Researcher: The target is flavodoxin from Litoribrevibacter.

Target sequence: MANITVVYGSVRGNAKTVAETATQLLNTLGHKAELVENPTAALLQSPEMDALLICTSTTGQGDIPQNLVGLYIDIQDKFPMMTNKKAGIIALGDSSYPNFCGAGEKFEELMYELQCGSVSRVTVDATETTQPMADAEPWLKEWATTL

Starting minibinder: QWESEEGFSEDDAAMLRIIRDQLRALQASGDADDEEMQEIVSFLLSIYDYIRERNAPARRARRERLAAEQQ

In silico complex, binder last:
Amino acid sequence: MANITVVYGSVRGNAKTVAETATQLLNTLGHKAELVENPTAALLQSPEMDALLICTSTTGQGDIPQNLVGLYIDIQDKFPMMTNKKAGIIALGDSSYPNFCGAGEKFEELMYELQCGSVSRVTVDATETTQPMADAEPWLKEWATTL
Amino acid sequence: QWESEEGFSEDDAAMLRIIRDQLRALQASGDADDEEMQEIVSFLLSIYDYIRERNAPARRARRERLAAEQQ
């Protein structure tokens, strides 16, 4: 059983729906997962948090959705070290746009800088599926076994 | 201004403070047109990231200091 914080960055709601469904699945698998709307760097340092799951889409500009920008700059200001903690990223994108994985890539780089014990990312391309959680679910179940 | 005390130029430190404040205000508002807001956020982030990279030695030293304090 791991304490998992789930956060999301969404443009049109898809990443929020994925995050909600992922939270429910992780709890069903025997973890303690919580969806946090406005995460802070302090939360990432909490000794009670074992893992962070980031569910994010990418803007049409190839960048971080507005509602997750605050966490991005908070991390870079405070460097909340996540030594030996685990990070997972579900990156939603539309490959018809340039740099459609940009948000996921930015957060993956940050997780390495915070010295996470492991960092893993799955990319779900909206041009290839209408059910992004179904595509992410096998990865999420495998990631959950590593916690 | 912690940036100035940690080896950032005074101009860079002031610019980061302004950009940081603007980004947080944009996140809190939530009202803007999606595309126009996305363009503004991406522009500010590009400047934010650029200034951080041009100050990489100072940023690395600060990261090491903060990591030691968080033990």

Modeller: All structures and outcomes here are model predictions, untested by experiment.

Researcher: The first step is S42D, in the binder's second helix. Ser42 touches the target's Gln61 and hydrogen-bonds to its Asp63. What happens?

Modeller: Predicted affinity is lower, so the edit is dropped. Both contacts disappear, and Asp42 sits close to the target's Asp63, where the negative charges probably repel.

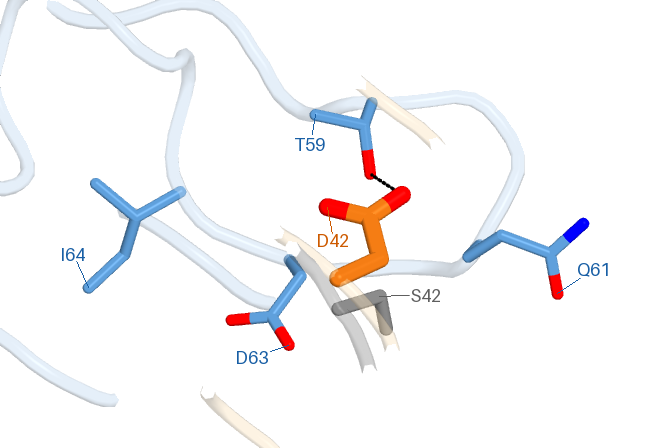
S42D near target Gln61 and Asp63, with the old side chain gray, the new one orange and target residues blue. Each close-up shows one of several predicted models, with close polar atoms joined by dashes; the text goes by what most predictions agree on, which may be fewer bonds.

Researcher: What about R20K with Q27S, in the first helix? Arg20 touches the target's Ile73 and salt-bridges to its Asp77, while Gln27 bonds to the target backbone at Asn67 and Gly70.

Modeller: The design is predicted to bind much more tightly and becomes the best design so far. Lys20 keeps arginine's contacts. Ser27 adds a bond to the target's Gln66 backbone and touches its Val69. A small hydroxyl may fit this loop-to-helix stretch better, though the edits can't be credited separately.

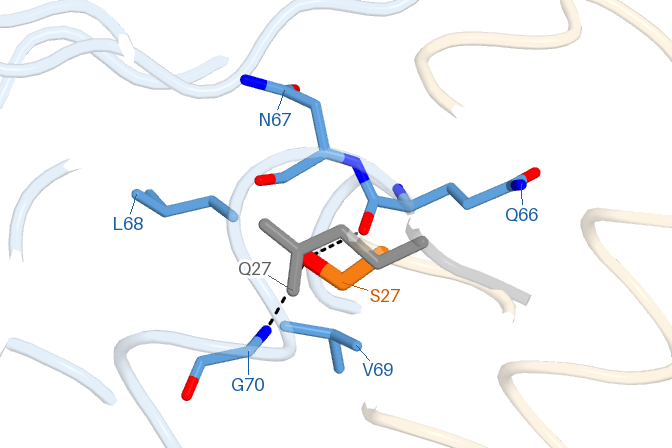
Q27S beside target Gln66, Asn67, Val69 and Gly70.

Researcher: Next come L23V and R24F. Leu23 rests on the target's Val69 and Ile73; Arg24 touches that Ile73 and pairs with Asp77.

Modeller: Predicted affinity is far lower, and neither is kept. Val23 retains leucine's partners, while Phe24 lies against the target's Gly70 and Ile73 without the salt bridge. Shorter, helix-disfavoring valine or the bulky ring could be responsible.

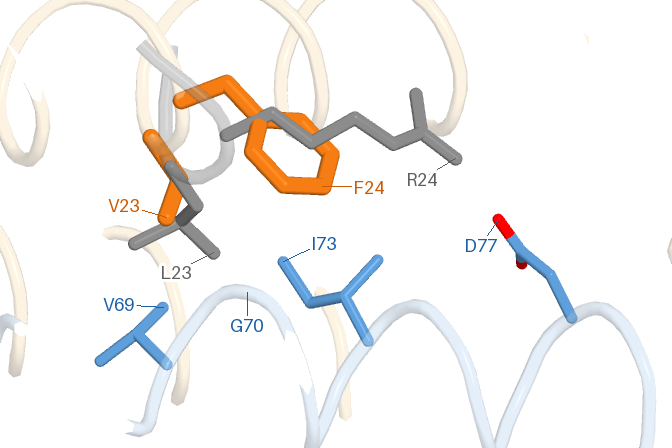
L23V and R24F with target Val69, Gly70, Ile73 and Asp77.

Researcher: And D49Y, in the second helix? Asp49 forms a salt bridge with the target's Lys106.

Modeller: Predicted affinity is higher, making this the best design so far. Tyr49 packs against the target's Tyr72 and Lys106. Covering that surface with a ring seems worth more than the charge pair.

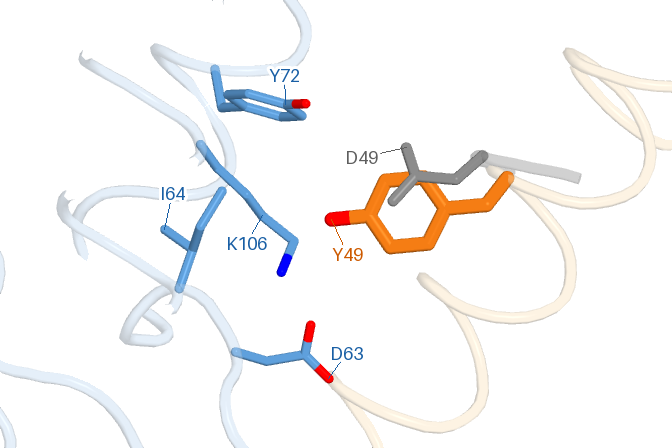
D49Y beside target Tyr72 and Lys106.

Researcher: How do R24N and E39Y fare? Arg24 pairs with the target's Asp77, and Glu39 just grazes its Gln61.

Modeller: Predicted affinity hardly moves, so both are set aside. Asn24 only brushes the target's Gly70 and Ile73, and Tyr39 remains marginal. The salt bridge looks dispensable, so its loss alone probably doesn't explain the earlier drop involving R24F.

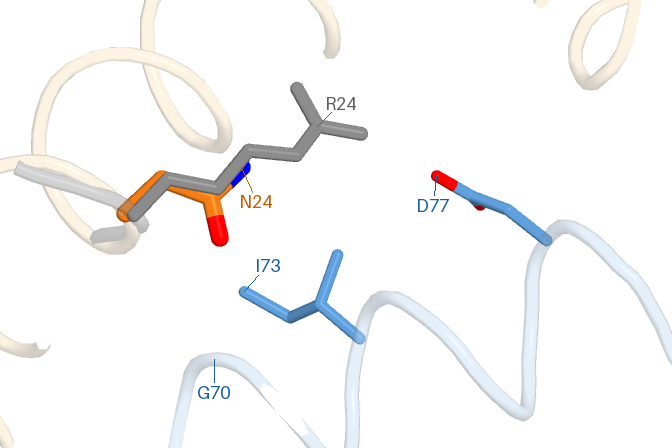
R24N near target Gly70, Ile73 and Asp77.

Researcher: Now S4P and S29L. Ser4, in a loop, touches the target's Asp77; Ser29, in the first helix, scarcely reaches its Gln66.

Modeller: This pair is predicted to bind more tightly and joins the best design so far. The edited positions' contacts stay the same, but the binder's Gly30 and Ala32 now engage the target's Gln66. The benefit may be indirect, through loop stiffening by proline or helix stabilization by leucine.

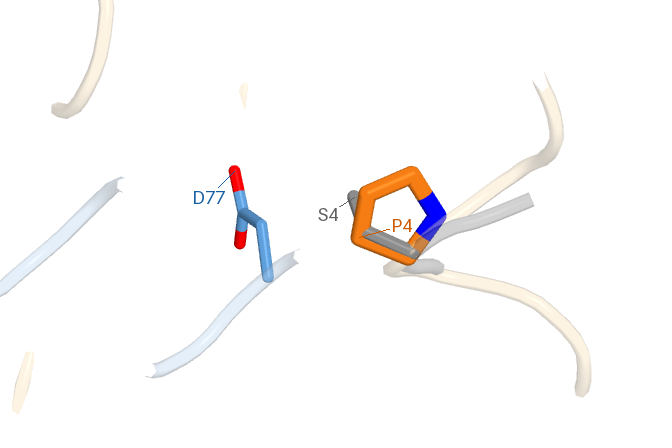
S4P next to target Asp77.

Researcher: What of E35R and L45R, both in the second helix? Glu35 hydrogen-bonds to the target's Gln61, and Leu45 lies on its Asp63 and Val69.

Modeller: The result is predicted to bind far more weakly and is discarded. Arg35 finds no stable partner. Arg45 gains a salt bridge to the target's Asp63, but a charge beside hydrophobic Val69 may be costly. The binder's Gln38 also loses its hold on the target's Ile64 and Pro65.

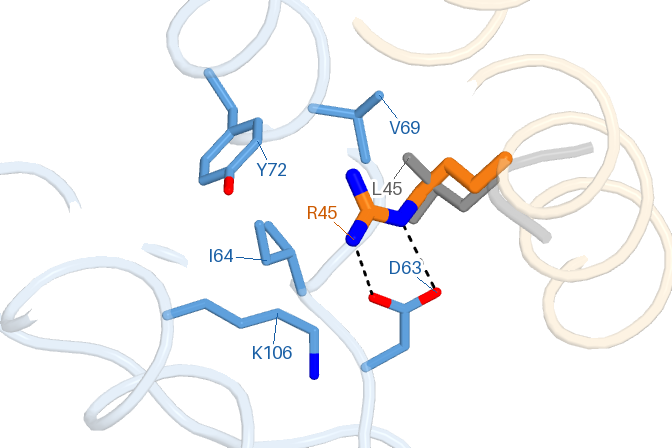
L45R among target Asp63, Val69 and Tyr72.

Researcher: Suppose E35D is combined with S42D. Glu35 and Ser42 both now hydrogen-bond to the target's Gln61.

Modeller: Predicted affinity is about the same, and neither stays. Asp35 pairs with the target's Arg12, while Asp42 again lies near its Asp63. The new pairing might offset repulsion, or Asp42 may cost less now that it displaces no bond to Asp63.

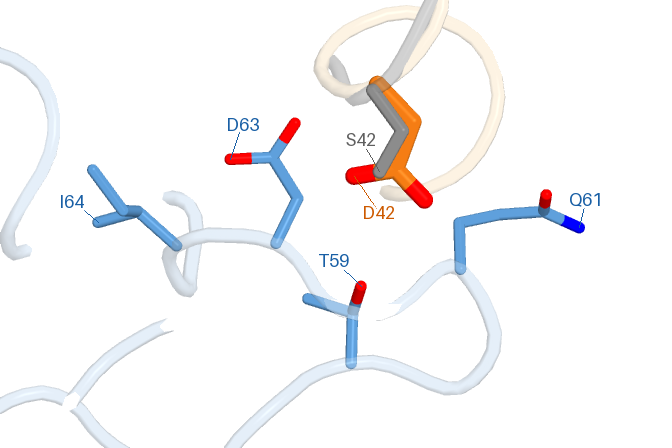
S42D beside target Gln61 and Asp63.

Researcher: And E35D with R63Q? Glu35 bonds to the target's Gln61; Arg63, far along the second helix, touches its Phe79 and pairs with its Glu113.

Modeller: There is no real change in predicted affinity, so nothing carries forward. Asp35 has no lasting contact, and Gln63 keeps only the target's Phe79. Neither lost polar interaction appears essential.

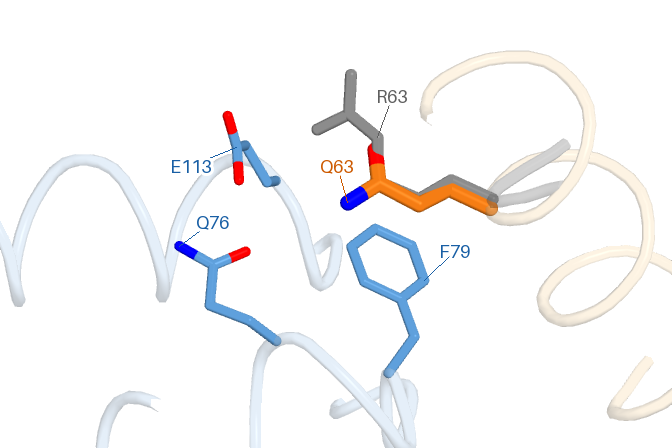
R63Q near target Phe79 and Glu113.

Researcher: What does E35D do alone, replacing the glutamate that bonds to the target's Gln61?

Modeller: Predicted affinity stays level, and Glu35 remains. Asp35 trades that bond for a salt bridge with the target's Arg12, apparently an even exchange. This suggests S42D was itself tolerated in the recent pairing.

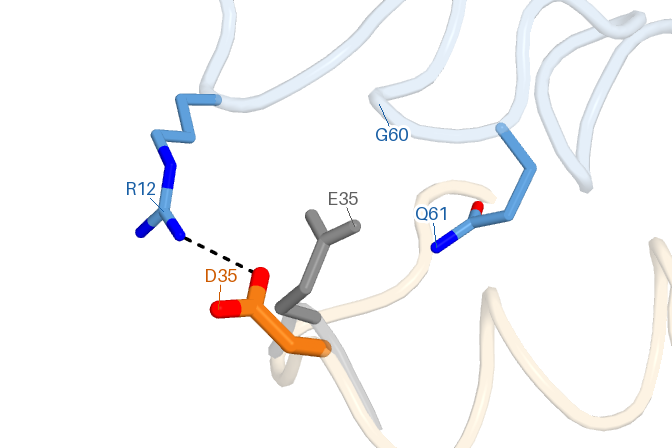
E35D near target Arg12 and Gln61.

Researcher: Then Y49R and R59E. Tyr49 now bonds to the target's Asp63 and packs against it and Lys106. Arg59 bonds to the target's Gln76.

Modeller: The design is predicted to bind about as tightly, and isn't adopted. Arg49 pairs with the target's Asp63 and bonds to its Tyr72, but brings positive charge against Lys106, so gains and costs may cancel. Glu59 hardly reaches the target's Gln76.

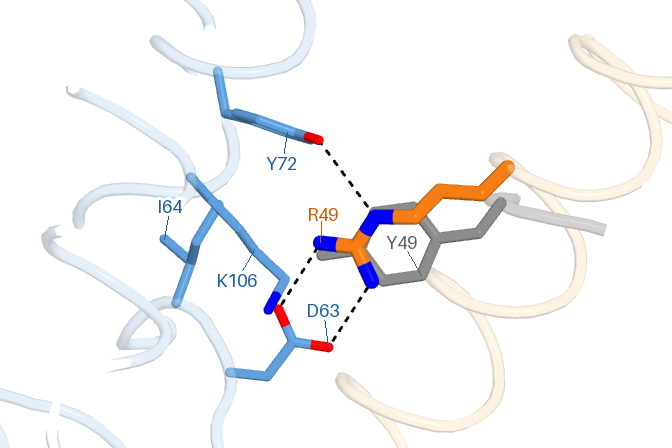
Y49R among target Asp63, Tyr72 and Lys106.

Researcher: How about Y48D with R63K? Tyr48 lies on the target's Ile73, and Arg63 meets its Phe79 and Glu113.

Modeller: Predicted affinity is much lower, so both go. Asp48 nearly loses the target's Ile73, and Lys63 keeps only its Phe79. Since glutamine at 63 gave up the same salt bridge without evident harm, replacing a ring with a charge beside Ile73 is the likelier cause.

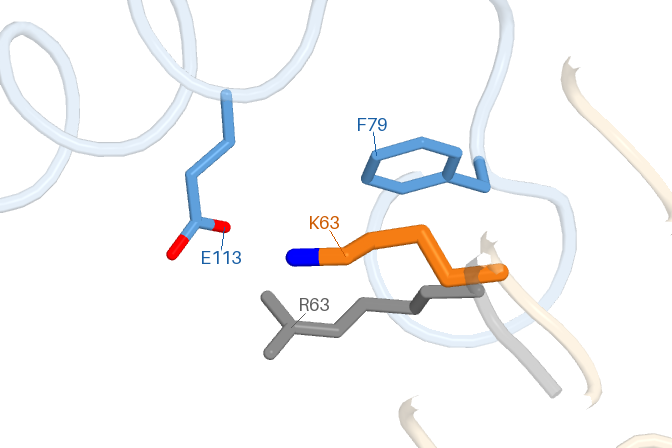
R63K near target Phe79 and Glu113.

Researcher: Next are P4E and L26Q. Pro4 touches the target's Asp77. Leu26 packs against its Gln66 and bonds to it through the backbone.

Modeller: This version is predicted to bind more weakly and is left behind. Glu4 has no steady partner, while Gln26 keeps leucine's contacts. Lost loop rigidity, acid near the target's Asp77 or reduced hydrophobicity at 26 could each contribute.

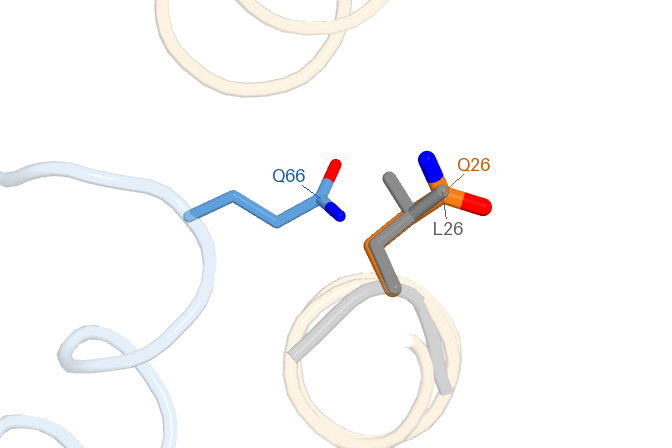
L26Q beside target Gln66.

Researcher: What follows from L23P and Q70E? Leu23 covers the target's Val69 and Ile73. Gln70, near the binder's end, touches the target's Met81 and bonds to its Gln45 and the backbone of Phe79 and Met81.

Modeller: Predicted affinity is sharply lower, and the pair is rejected. Pro23 loses the target's Ile73 and probably distorts the first helix. Glu70 still touches the target's Met81 but forms none of those bonds, plausibly because it lacks glutamine's amide donor.

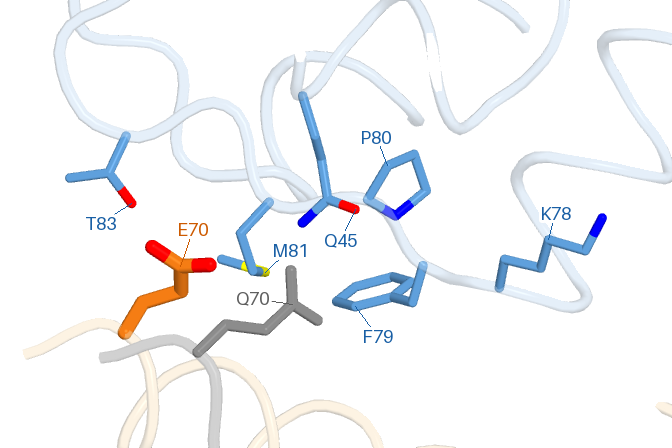
Q70E near target Gln45, Phe79 and Met81.

Researcher: And A32T with E39R? Ala32, between the helices, touches the target's Gln66; Glu39 skims its Gln61.

Modeller: Predicted affinity is essentially unchanged, so neither is retained. Thr32 keeps alanine's contact and Arg39 settles against the target's Gln61, while the binder's Gln38 loses backbone bonds. Both edited positions seem tolerant.

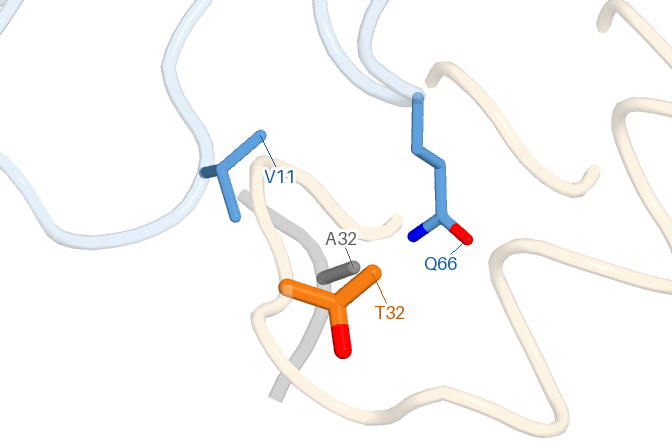
A32T near target Val11 and Gln66.

Researcher: Consider L23I and E35F. Leu23 sits on the target's Val69 and Ile73, and Glu35 bonds to its Gln61.

Modeller: The design is predicted to bind more weakly, and both are dropped. Ile23 keeps the same partners, while Phe35 only brushes the target's Gln61. Isoleucine's branching may fit poorly, or the ring may be left exposed; the contacts don't settle it.

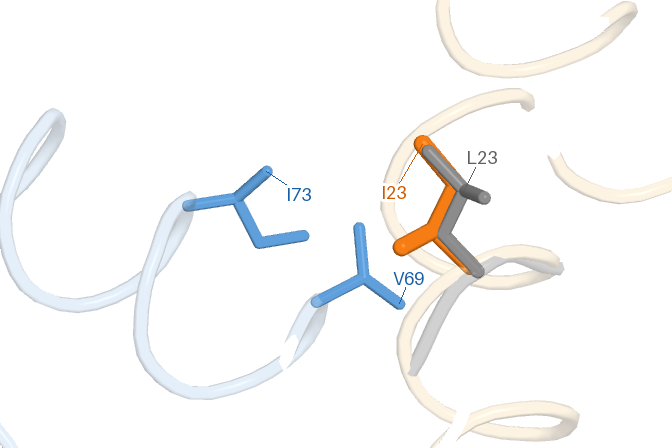
L23I against target Val69 and Ile73.

Researcher: What about S42R and Q70M? Ser42 bonds to the target's Gln61, and Gln70 to its Gln45 and the Phe79 and Met81 backbone.

Modeller: Predicted affinity is lower, so these aren't kept. Arg42 touches the target's Gln61 and Asp63 without a salt bridge, and Met70 barely reaches its Gln45 and Met81. Hydrogen bonds lost at either position may explain the decline.

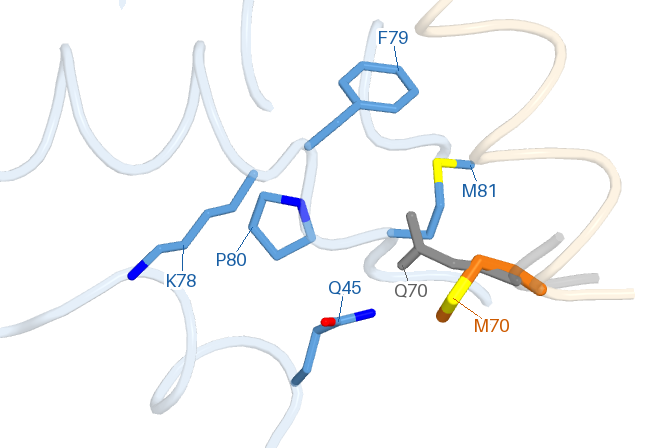
Q70M near target Gln45, Phe79 and Met81.

Researcher: Which design comes out best overall?

Modeller: The one carrying S4P, R20K, Q27S, S29L and D49Y, which is predicted to bind far more tightly than the start.

Final sequence: QWEPEEGFSEDDAAMLRIIKDQLRALSALGDADDEEMQEIVSFLLSIYYYIRERNAPARRARRERLAAEQQ

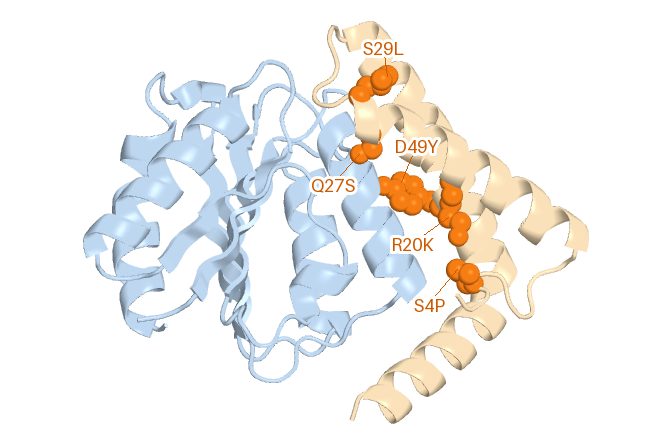
The final complex, with the target pale blue, the binder pale orange and changed side chains as orange spheres.

Researcher: So what does this target want from a binder?

Modeller: The predictions favor hydrophobic cover over the target's Val69 and Ile73, supplied by the binder's Leu23, Leu45 and Tyr48. They favor polar groups that meet the target's backbone: small Ser27 and Gln38 around its Gln66, and Gln70 at its Phe79 and Met81. Binder position 49 prefers tyrosine to aspartate beside the target's Lys106, and Lys20 supplies a positive partner for its Asp77. Pro4 and Leu29 help as a pair.

Salt bridges from binder positions 24 and 63 look optional. The predictions discourage charges at 45 or 48, proline or beta-branched residues at 23, and losing the amide at 70, though all of this rests on paired edits. Aspartate at 42, near the target's Asp63, is at best neutral.